# Designing a minibinder against GroES

An isoleucine on the last strand of GroES offers a binder two things to hold: a greasy side chain and a backbone that can take part in hydrogen bonds. The target is this co-chaperonin from Aerococcaceae, and the binder is a helical protein of 92 residues. All structures and binding effects here are model predictions, so experiments might show something different.

Target sequence: MLKPLGKRVIIKLESNEKVSTGGLVLASAAKEKPTQGEVIALGQLVTEEDIVKTGDVVLFNEFSGTTITHEGTDYLVIDLEEVLAILG

Starting binder: QSVSEMYDEAKTEAEARAFAEREYRREGVSLRHVAPVVRIFMRYMRRIVRRLEKALRSGRLSAAEIRRILAGNMPVIERFIRRRVADDKAAQ

The two are predicted to dock like this:
Amino acid sequence: MLKPLGKRVIIKLESNEKVSTGGLVLASAAKEKPTQGEVIALGQLVTEEDIVKTGDVVLFNEFSGTTITHEGTDYLVIDLEEVLAILG
Amino acid sequence: QSVSEMYDEAKTEAEARAFAEREYRREGVSLRHVAPVVRIFMRYMRRIVRRLEKALRSGRLSAAEIRRILAGNMPVIERFIRRRVADDKAAQ
């Protein structure tokens, strides 16, 4: 199981065509456009006061964080400060 | 144009407080929790606004996109408040 350290989260990188639950879809095809993904893990310093939870879809900058591959799937490890918004 | 011009903080806080008061009252949990829960929500909103401001200045998001994001934060916060009510109810 992937466990980010500190105030970081792990985001599962998926198609950006069907990410929004509030009717907001942001395509990532243009450079430096934000992308979207599902949070699958929270670092130990992420608290309830940060409001983010696993399962949330979040908006983040395309060039933020570090991409890793785990068991054939790509994930992004990103500092919570680089997450722009939780999409609701 | 700036995100602070799109975002009415006082109105947002009033709506969050009203929602939290309703949820705590509905579940029979002390209203003493409302102020702390609303404080956490408003801190979250200030962080979101700051991040959206950076995105607006860098051209990564348009004003229209930011307005839509701001309009969508209430369901997120409502889920958070309901979770806090459940936790506080279990602890009493």

That isoleucine is the target's Ile86, which forms a hydrophobic patch with Ile51, bordered by acidic residues. The binder meets the site with its second and third helices and the loop between them. Each mutant is made from, and compared with, the best design so far, called the reference.

1. Against the target, the Y44P mutant is predicted to perform far worse than the reference. The binder's Tyr44, on helix 2, rests against target Ile51 and Ile86, and with proline there is no reliable bound structure. Proline removes the ring and probably disrupts the helix too.

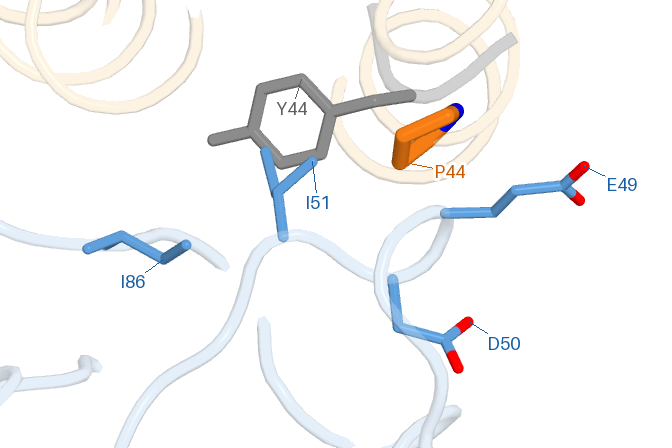
Y44P, with the old side chain in gray, the new one in orange, and target residues including Ile51 and Ile86 in blue. Here and below, any dashes link polar atoms that lie close in one sampled model; the text goes by what most predictions agree on, which may be fewer bonds.

2. After R51Y/R79Q, the binder is expected to hold the target far more loosely. Its Arg51, on helix 2, hydrogen-bonds to the backbone of target Leu80 and Val83 and pairs with Glu81, while its Arg79, on helix 3, pairs with target Asp56. The mutant cannot be placed with confidence. Losing both salt bridges is a plausible cause, but their effects cannot be separated.

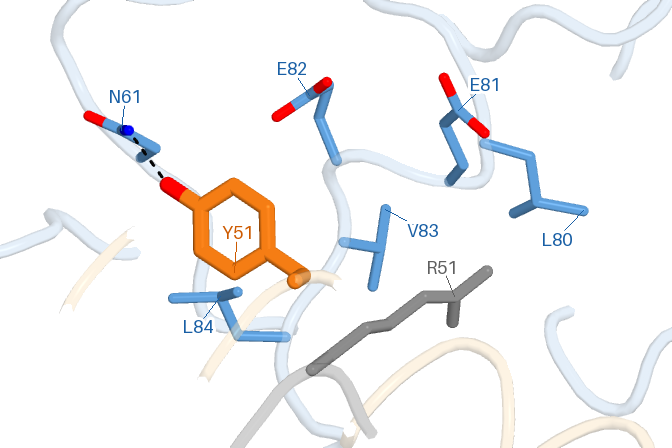
R51Y beside target Leu80, Glu81, Val83 and Leu84.

3. Computationally, the binder carrying V49A compares favorably with the reference and replaces it. Neither side chain at this helix 2 position touches the target steadily. Elsewhere, binder Tyr44 gains a hydrogen bond to the backbone of target Ile86 and binder Ile69 meets target Leu87, while binder Arg47 loses its bonds to target Glu49 and Asp50. The smaller residue may let the helices settle differently.

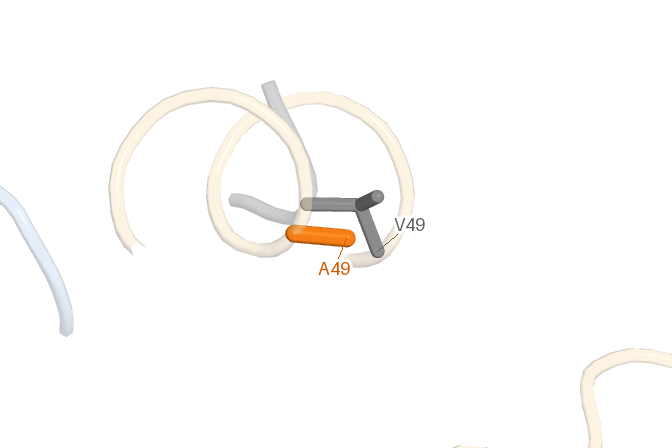
V49A, with no target residue near enough to draw.

4. The R47H/G72S mutant performs far worse in the model. In the reference, Arg47 on helix 2 only grazes target Asp50, and Gly72 on helix 3 only grazes target Gly88. Such faint contacts do not explain why the mutant has no convincing bound position.

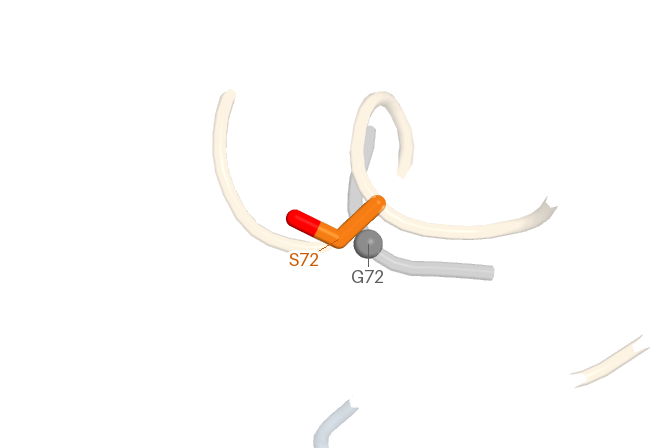
G72S laid onto the reference's pose, with no target residue near enough to draw.

5. After R51H/L61I, the predicted grip is looser than the reference's. Binder Arg51 now hydrogen-bonds to the backbone of target Glu81 and Val83, and histidine keeps the Glu81 bond but misses Val83. In the binder's loop, Leu61 lies against target Pro34, whereas isoleucine merely brushes Leu59. Either loss could matter.

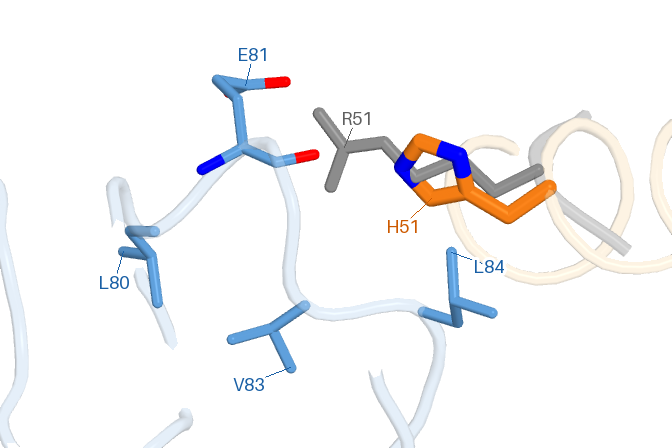
R51H with target Leu80, Glu81, Val83 and Leu84.

6. Computationally, R17L/D87R binds comparably to the reference and is not kept. Position 17, on helix 1, makes no lasting target contact. On helix 3, arginine turns the repulsion between binder Asp87 and target Glu48 into a salt bridge. However, binder Arg51 loses its bond to the backbone of target Glu81, which may offset the gain.

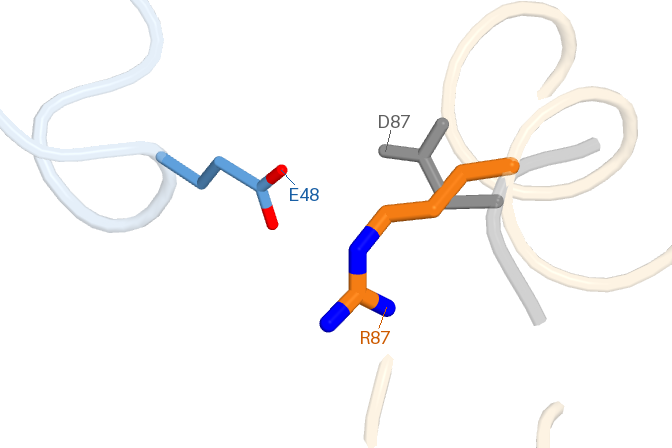
D87R next to target Glu48.

7. The Y44M/L61Y form is predicted to fare far worse, with no dependable bound structure. Methionine is hydrophobic but cannot reproduce the hydrogen bond from binder Tyr44 to target Ile86. Tyrosine at 61 also adds bulk where leucine meets target Pro34, so either mutation could be responsible.

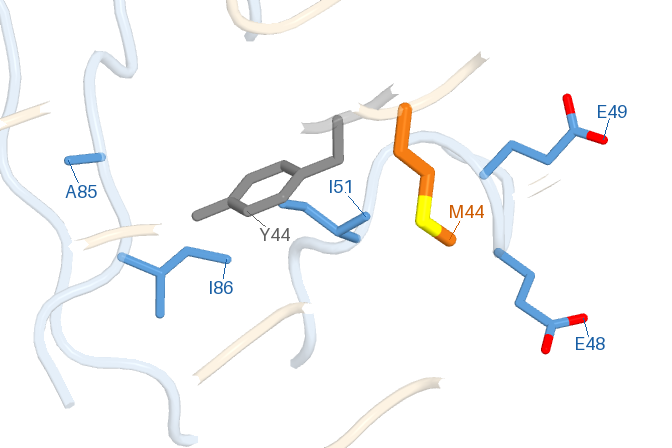
Y44M among target Glu49, Ile51, Ala85 and Ile86.

8. After I40R, the modelled hold is far weaker. Binder Ile40, on helix 2, leans on target Glu49, so a positive charge might seem a natural partner, yet no credible complex emerges. Compact hydrophobic packing seems to suit this spot better than a long, charged side chain.

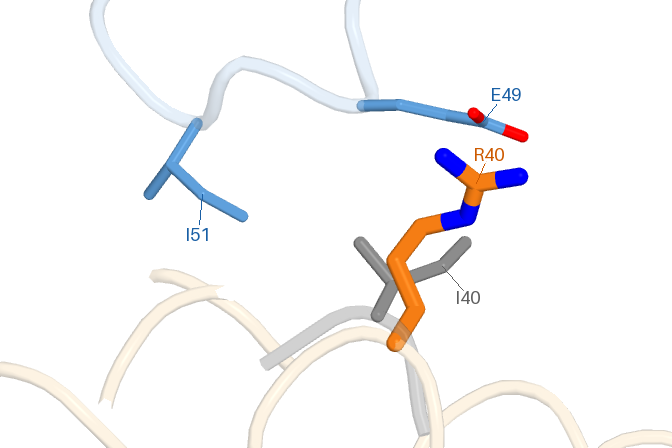
I40R laid onto the reference's pose, near target Glu49 and Ile51.

9. In the calculations, R51N binds about as well as the reference, which stays. Asparagine gives up arginine's bonds to the backbone of target Glu81 and Val83 and bonds to that of Leu84 instead. Binder Arg47 meanwhile reaches the backbone of target Leu80 and Val83, apparently compensating for the shorter side chain.

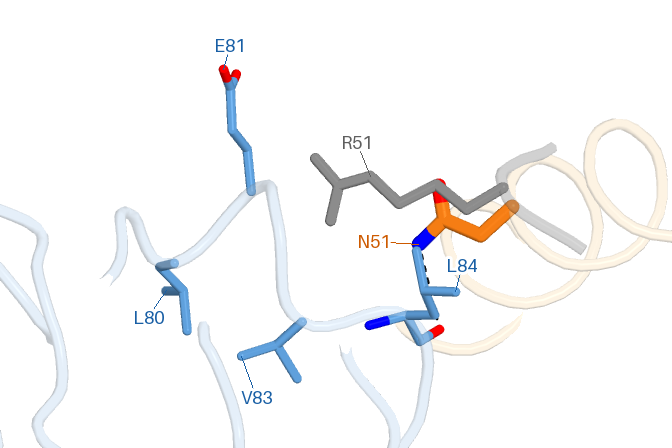
R51N alongside target Leu80, Glu81, Val83 and Leu84.

10. The R51K mutant is predicted to perform better and becomes the reference. Lysine keeps the hydrogen bonds to the backbone of target Glu81 and Val83, still lies against Glu81 and Leu84, and adds a salt bridge to Glu81. Its compact charged tip may fit this cluster of oxygens more neatly than arginine's broad one.

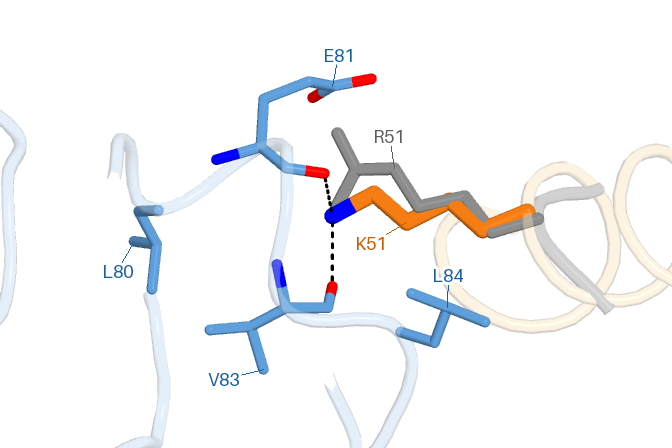
R51K facing target Leu80, Glu81, Val83 and Leu84.

11. After R43Y/R60S, the binder is expected to hold on far more loosely, and its placement becomes uncertain. Its Arg43, on helix 2, hardly reaches target Glu49, but Arg60 in the loop covers target Pro34 and hydrogen-bonds to Asn61. Serine is probably too short to do the same, though the new tyrosine may also contribute.

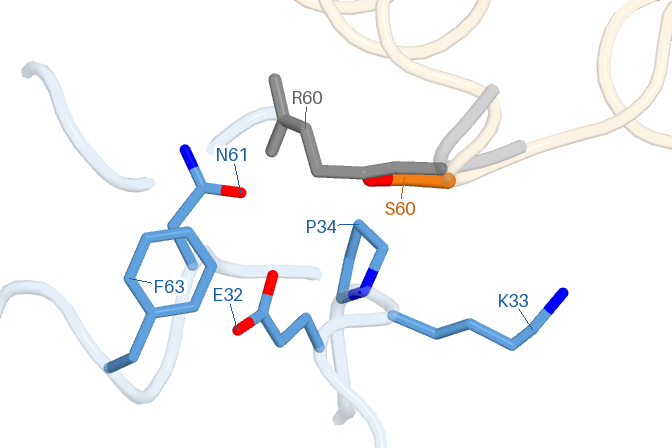
R60S laid onto the reference's pose, near target Glu32, Pro34 and Asn61.

12. Computationally, N73Q compares very unfavorably with the reference. Binder Asn73, on helix 3, only skims target Ile86. The mutant sits on the target differently, with glutamine skimming Leu84 instead. These marginal contacts do not account for so large a drop.

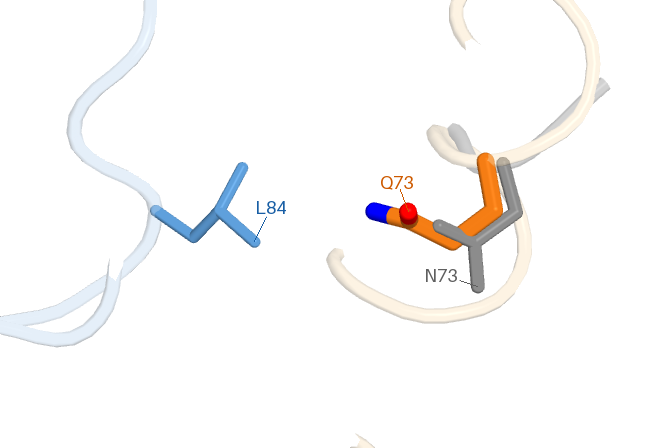
N73Q near target Leu84, with the old binder laid onto the new pose.

13. The K51N/N73Q form performs on a par with the reference in the model and is not carried forward. Binder Asn51 loses the salt bridge to target Glu81 but bonds to the backbone of Val83 and Leu84, while binder Gln73 bonds to the backbone of target Ile86. Since N73Q alone fares so poorly, its effect appears to depend on what occupies position 51.

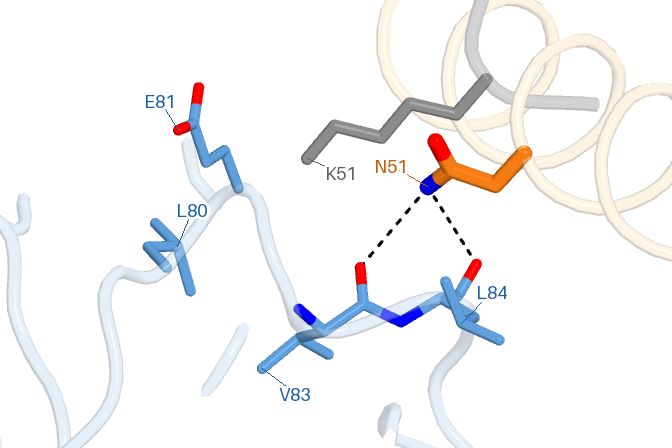
K51N beside target Leu80, Glu81, Val83 and Leu84.

14. After F80I, the predicted hold is looser. Both side chains reach from helix 3 to target Ile51, and the mutant even gains salt bridges from its Arg43 and Arg83 to target Glu49 and Asp56, respectively. The broad aromatic ring probably covers the hydrophobic patch in a way that extra charge pairs cannot replace.

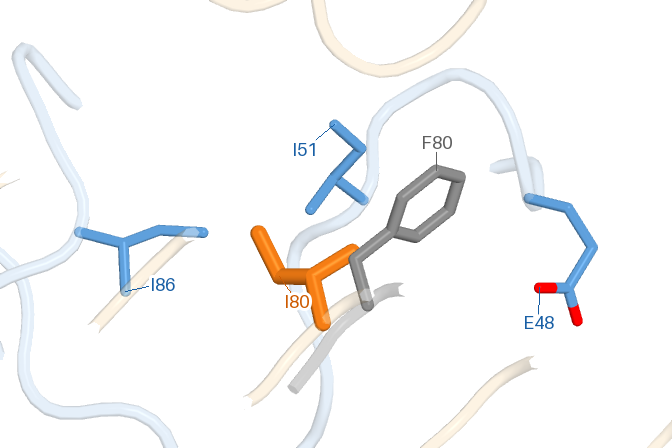
F80I with target Glu48, Ile51 and Ile86.

15. In the calculations, K51F/R83Y binds far less favorably and finds no well-defined position. Phenylalanine can supply neither the hydrogen bonds of binder Lys51 nor its salt bridge to target Glu81. That is a likely cost, although tyrosine also replaces Arg83 on helix 3, which lies against target Lys53.

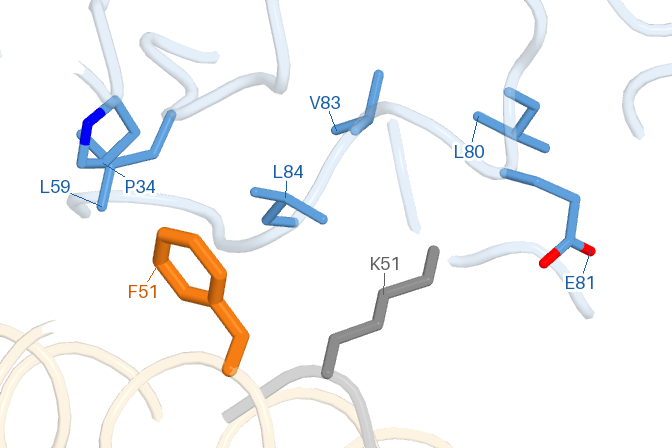
K51F amid target Pro34, Leu59, Glu81, Val83 and Leu84.

16. The I48A/D87N mutant is predicted to outperform the reference and takes its place. On helix 2, Ile48 contacts target Leu84 and Ala85, whereas alanine scarcely reaches Leu84. Asparagine at 87 removes a negative charge near target Glu48. Binder Arg43 gains a salt bridge to target Glu49, and binder Arg83 a hydrogen bond to the backbone of target Ile51. Less crowding, less repulsion or both may be at work.

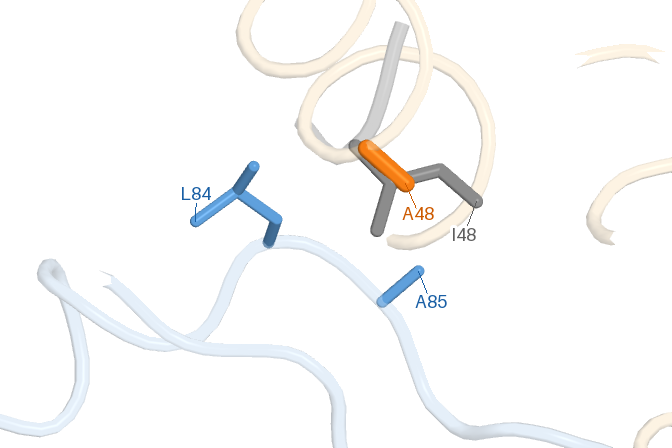
I48A next to target Leu84 and Ala85.

17. After Y44W, the modelled grip is weaker. Tryptophan still covers target Ile51 and Ile86 and adds Ala85, but loses the hydrogen bond to Ile86. Binder Leu52, Ile69 and Pro75 also come away from target Leu84, Leu87 and Gly88, respectively, suggesting that the larger ring props the interface open.

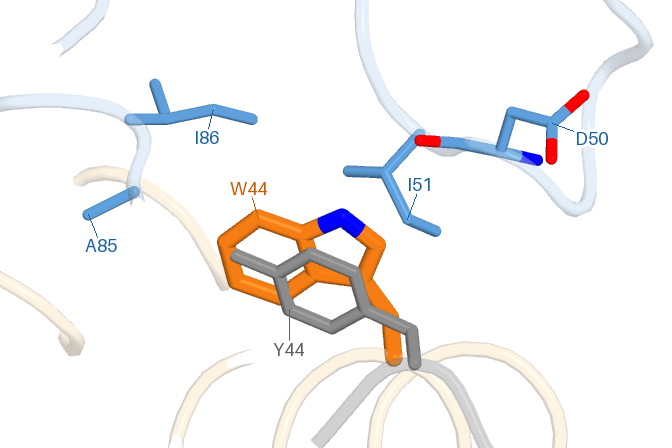
Y44W among target Asp50, Ile51, Ala85 and Ile86.

18. Computationally, I40F/R83L compares very poorly with the reference and yields no trustworthy complex. Phenylalanine may be too bulky where binder Ile40 meets target Glu49. Leucine at 83 removes a like charge near target Lys53, but cannot make arginine's hydrogen bond to the backbone of target Ile51. Neither mutation is tested alone.

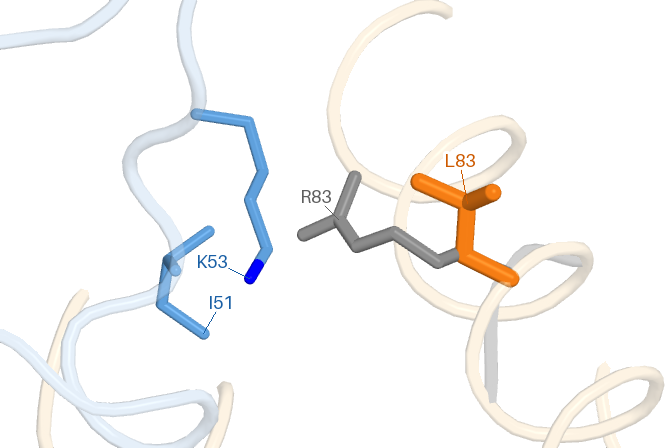
R83L laid onto the reference's pose, near target Ile51 and Lys53.

19. The K51W/N87H form is predicted to perform far worse, with no clear binding arrangement. Binder Asn87 makes only glancing contact with target Glu48, whereas binder Lys51 is bonded to target Glu81 and Val83. A large, uncharged ring in place of lysine is the likelier problem, though histidine cannot be excluded.

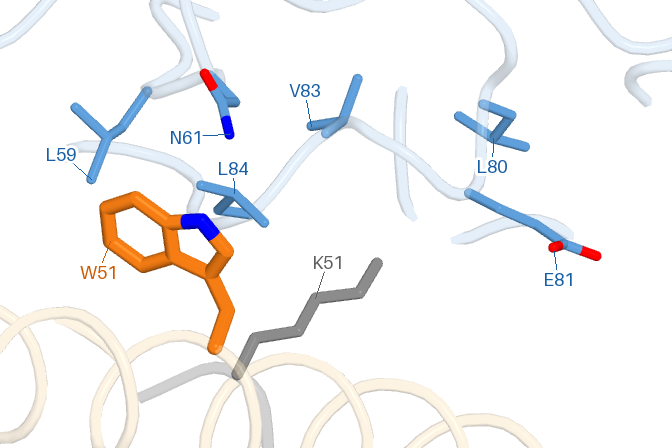
K51W surrounded by target Leu59, Asn61, Glu81, Val83 and Leu84.

The best design overall is mutant 16, which carries I48A/V49A/R51K/D87N. It is predicted to bind far better than the start, and its interface is modelled with confidence.

Final binder: QSVSEMYDEAKTEAEARAFAEREYRREGVSLRHVAPVVRIFMRYMRRAARKLEKALRSGRLSAAEIRRILAGNMPVIERFIRRRVANDKAAQ

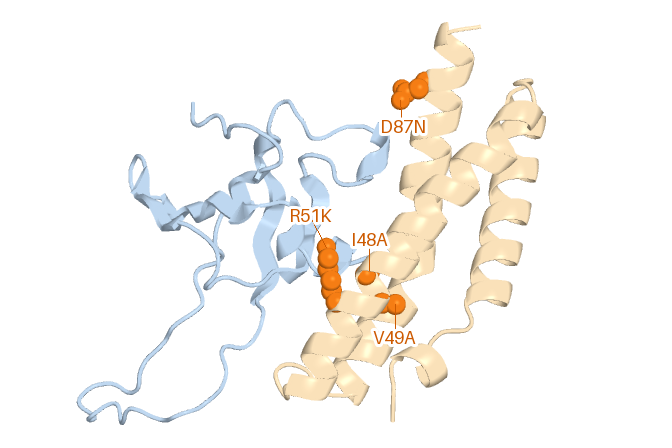
The final complex, with the target in pale blue, the binder in pale orange, and side chains that differ from the start as orange spheres.

The predictions favor a binder that covers target Ile51 and Ile86 with aromatic rings of matching size: tyrosine at 44, which also bonds to the target's backbone, and phenylalanine at 80. At binder position 51 they favor lysine, which serves both the charge of target Glu81 and the backbone around it, with arginine and asparagine as workable alternatives.

Around this center, the favored binder keeps isoleucine at 40, Arg60 and Leu61 against target Pro34, and arginines at 43, 79 and 84 opposite the target's acidic side chains. Alanine is preferred to valine at 49, and alanine at 48 with a neutral asparagine at 87 helps as a pair.

The predictions argue against proline or tryptophan at 44, arginine at 40, isoleucine at 80, and glutamine at 73 alongside Lys51. Aromatic residues at binder position 51 also look best avoided, although each is tried only together with a second mutation.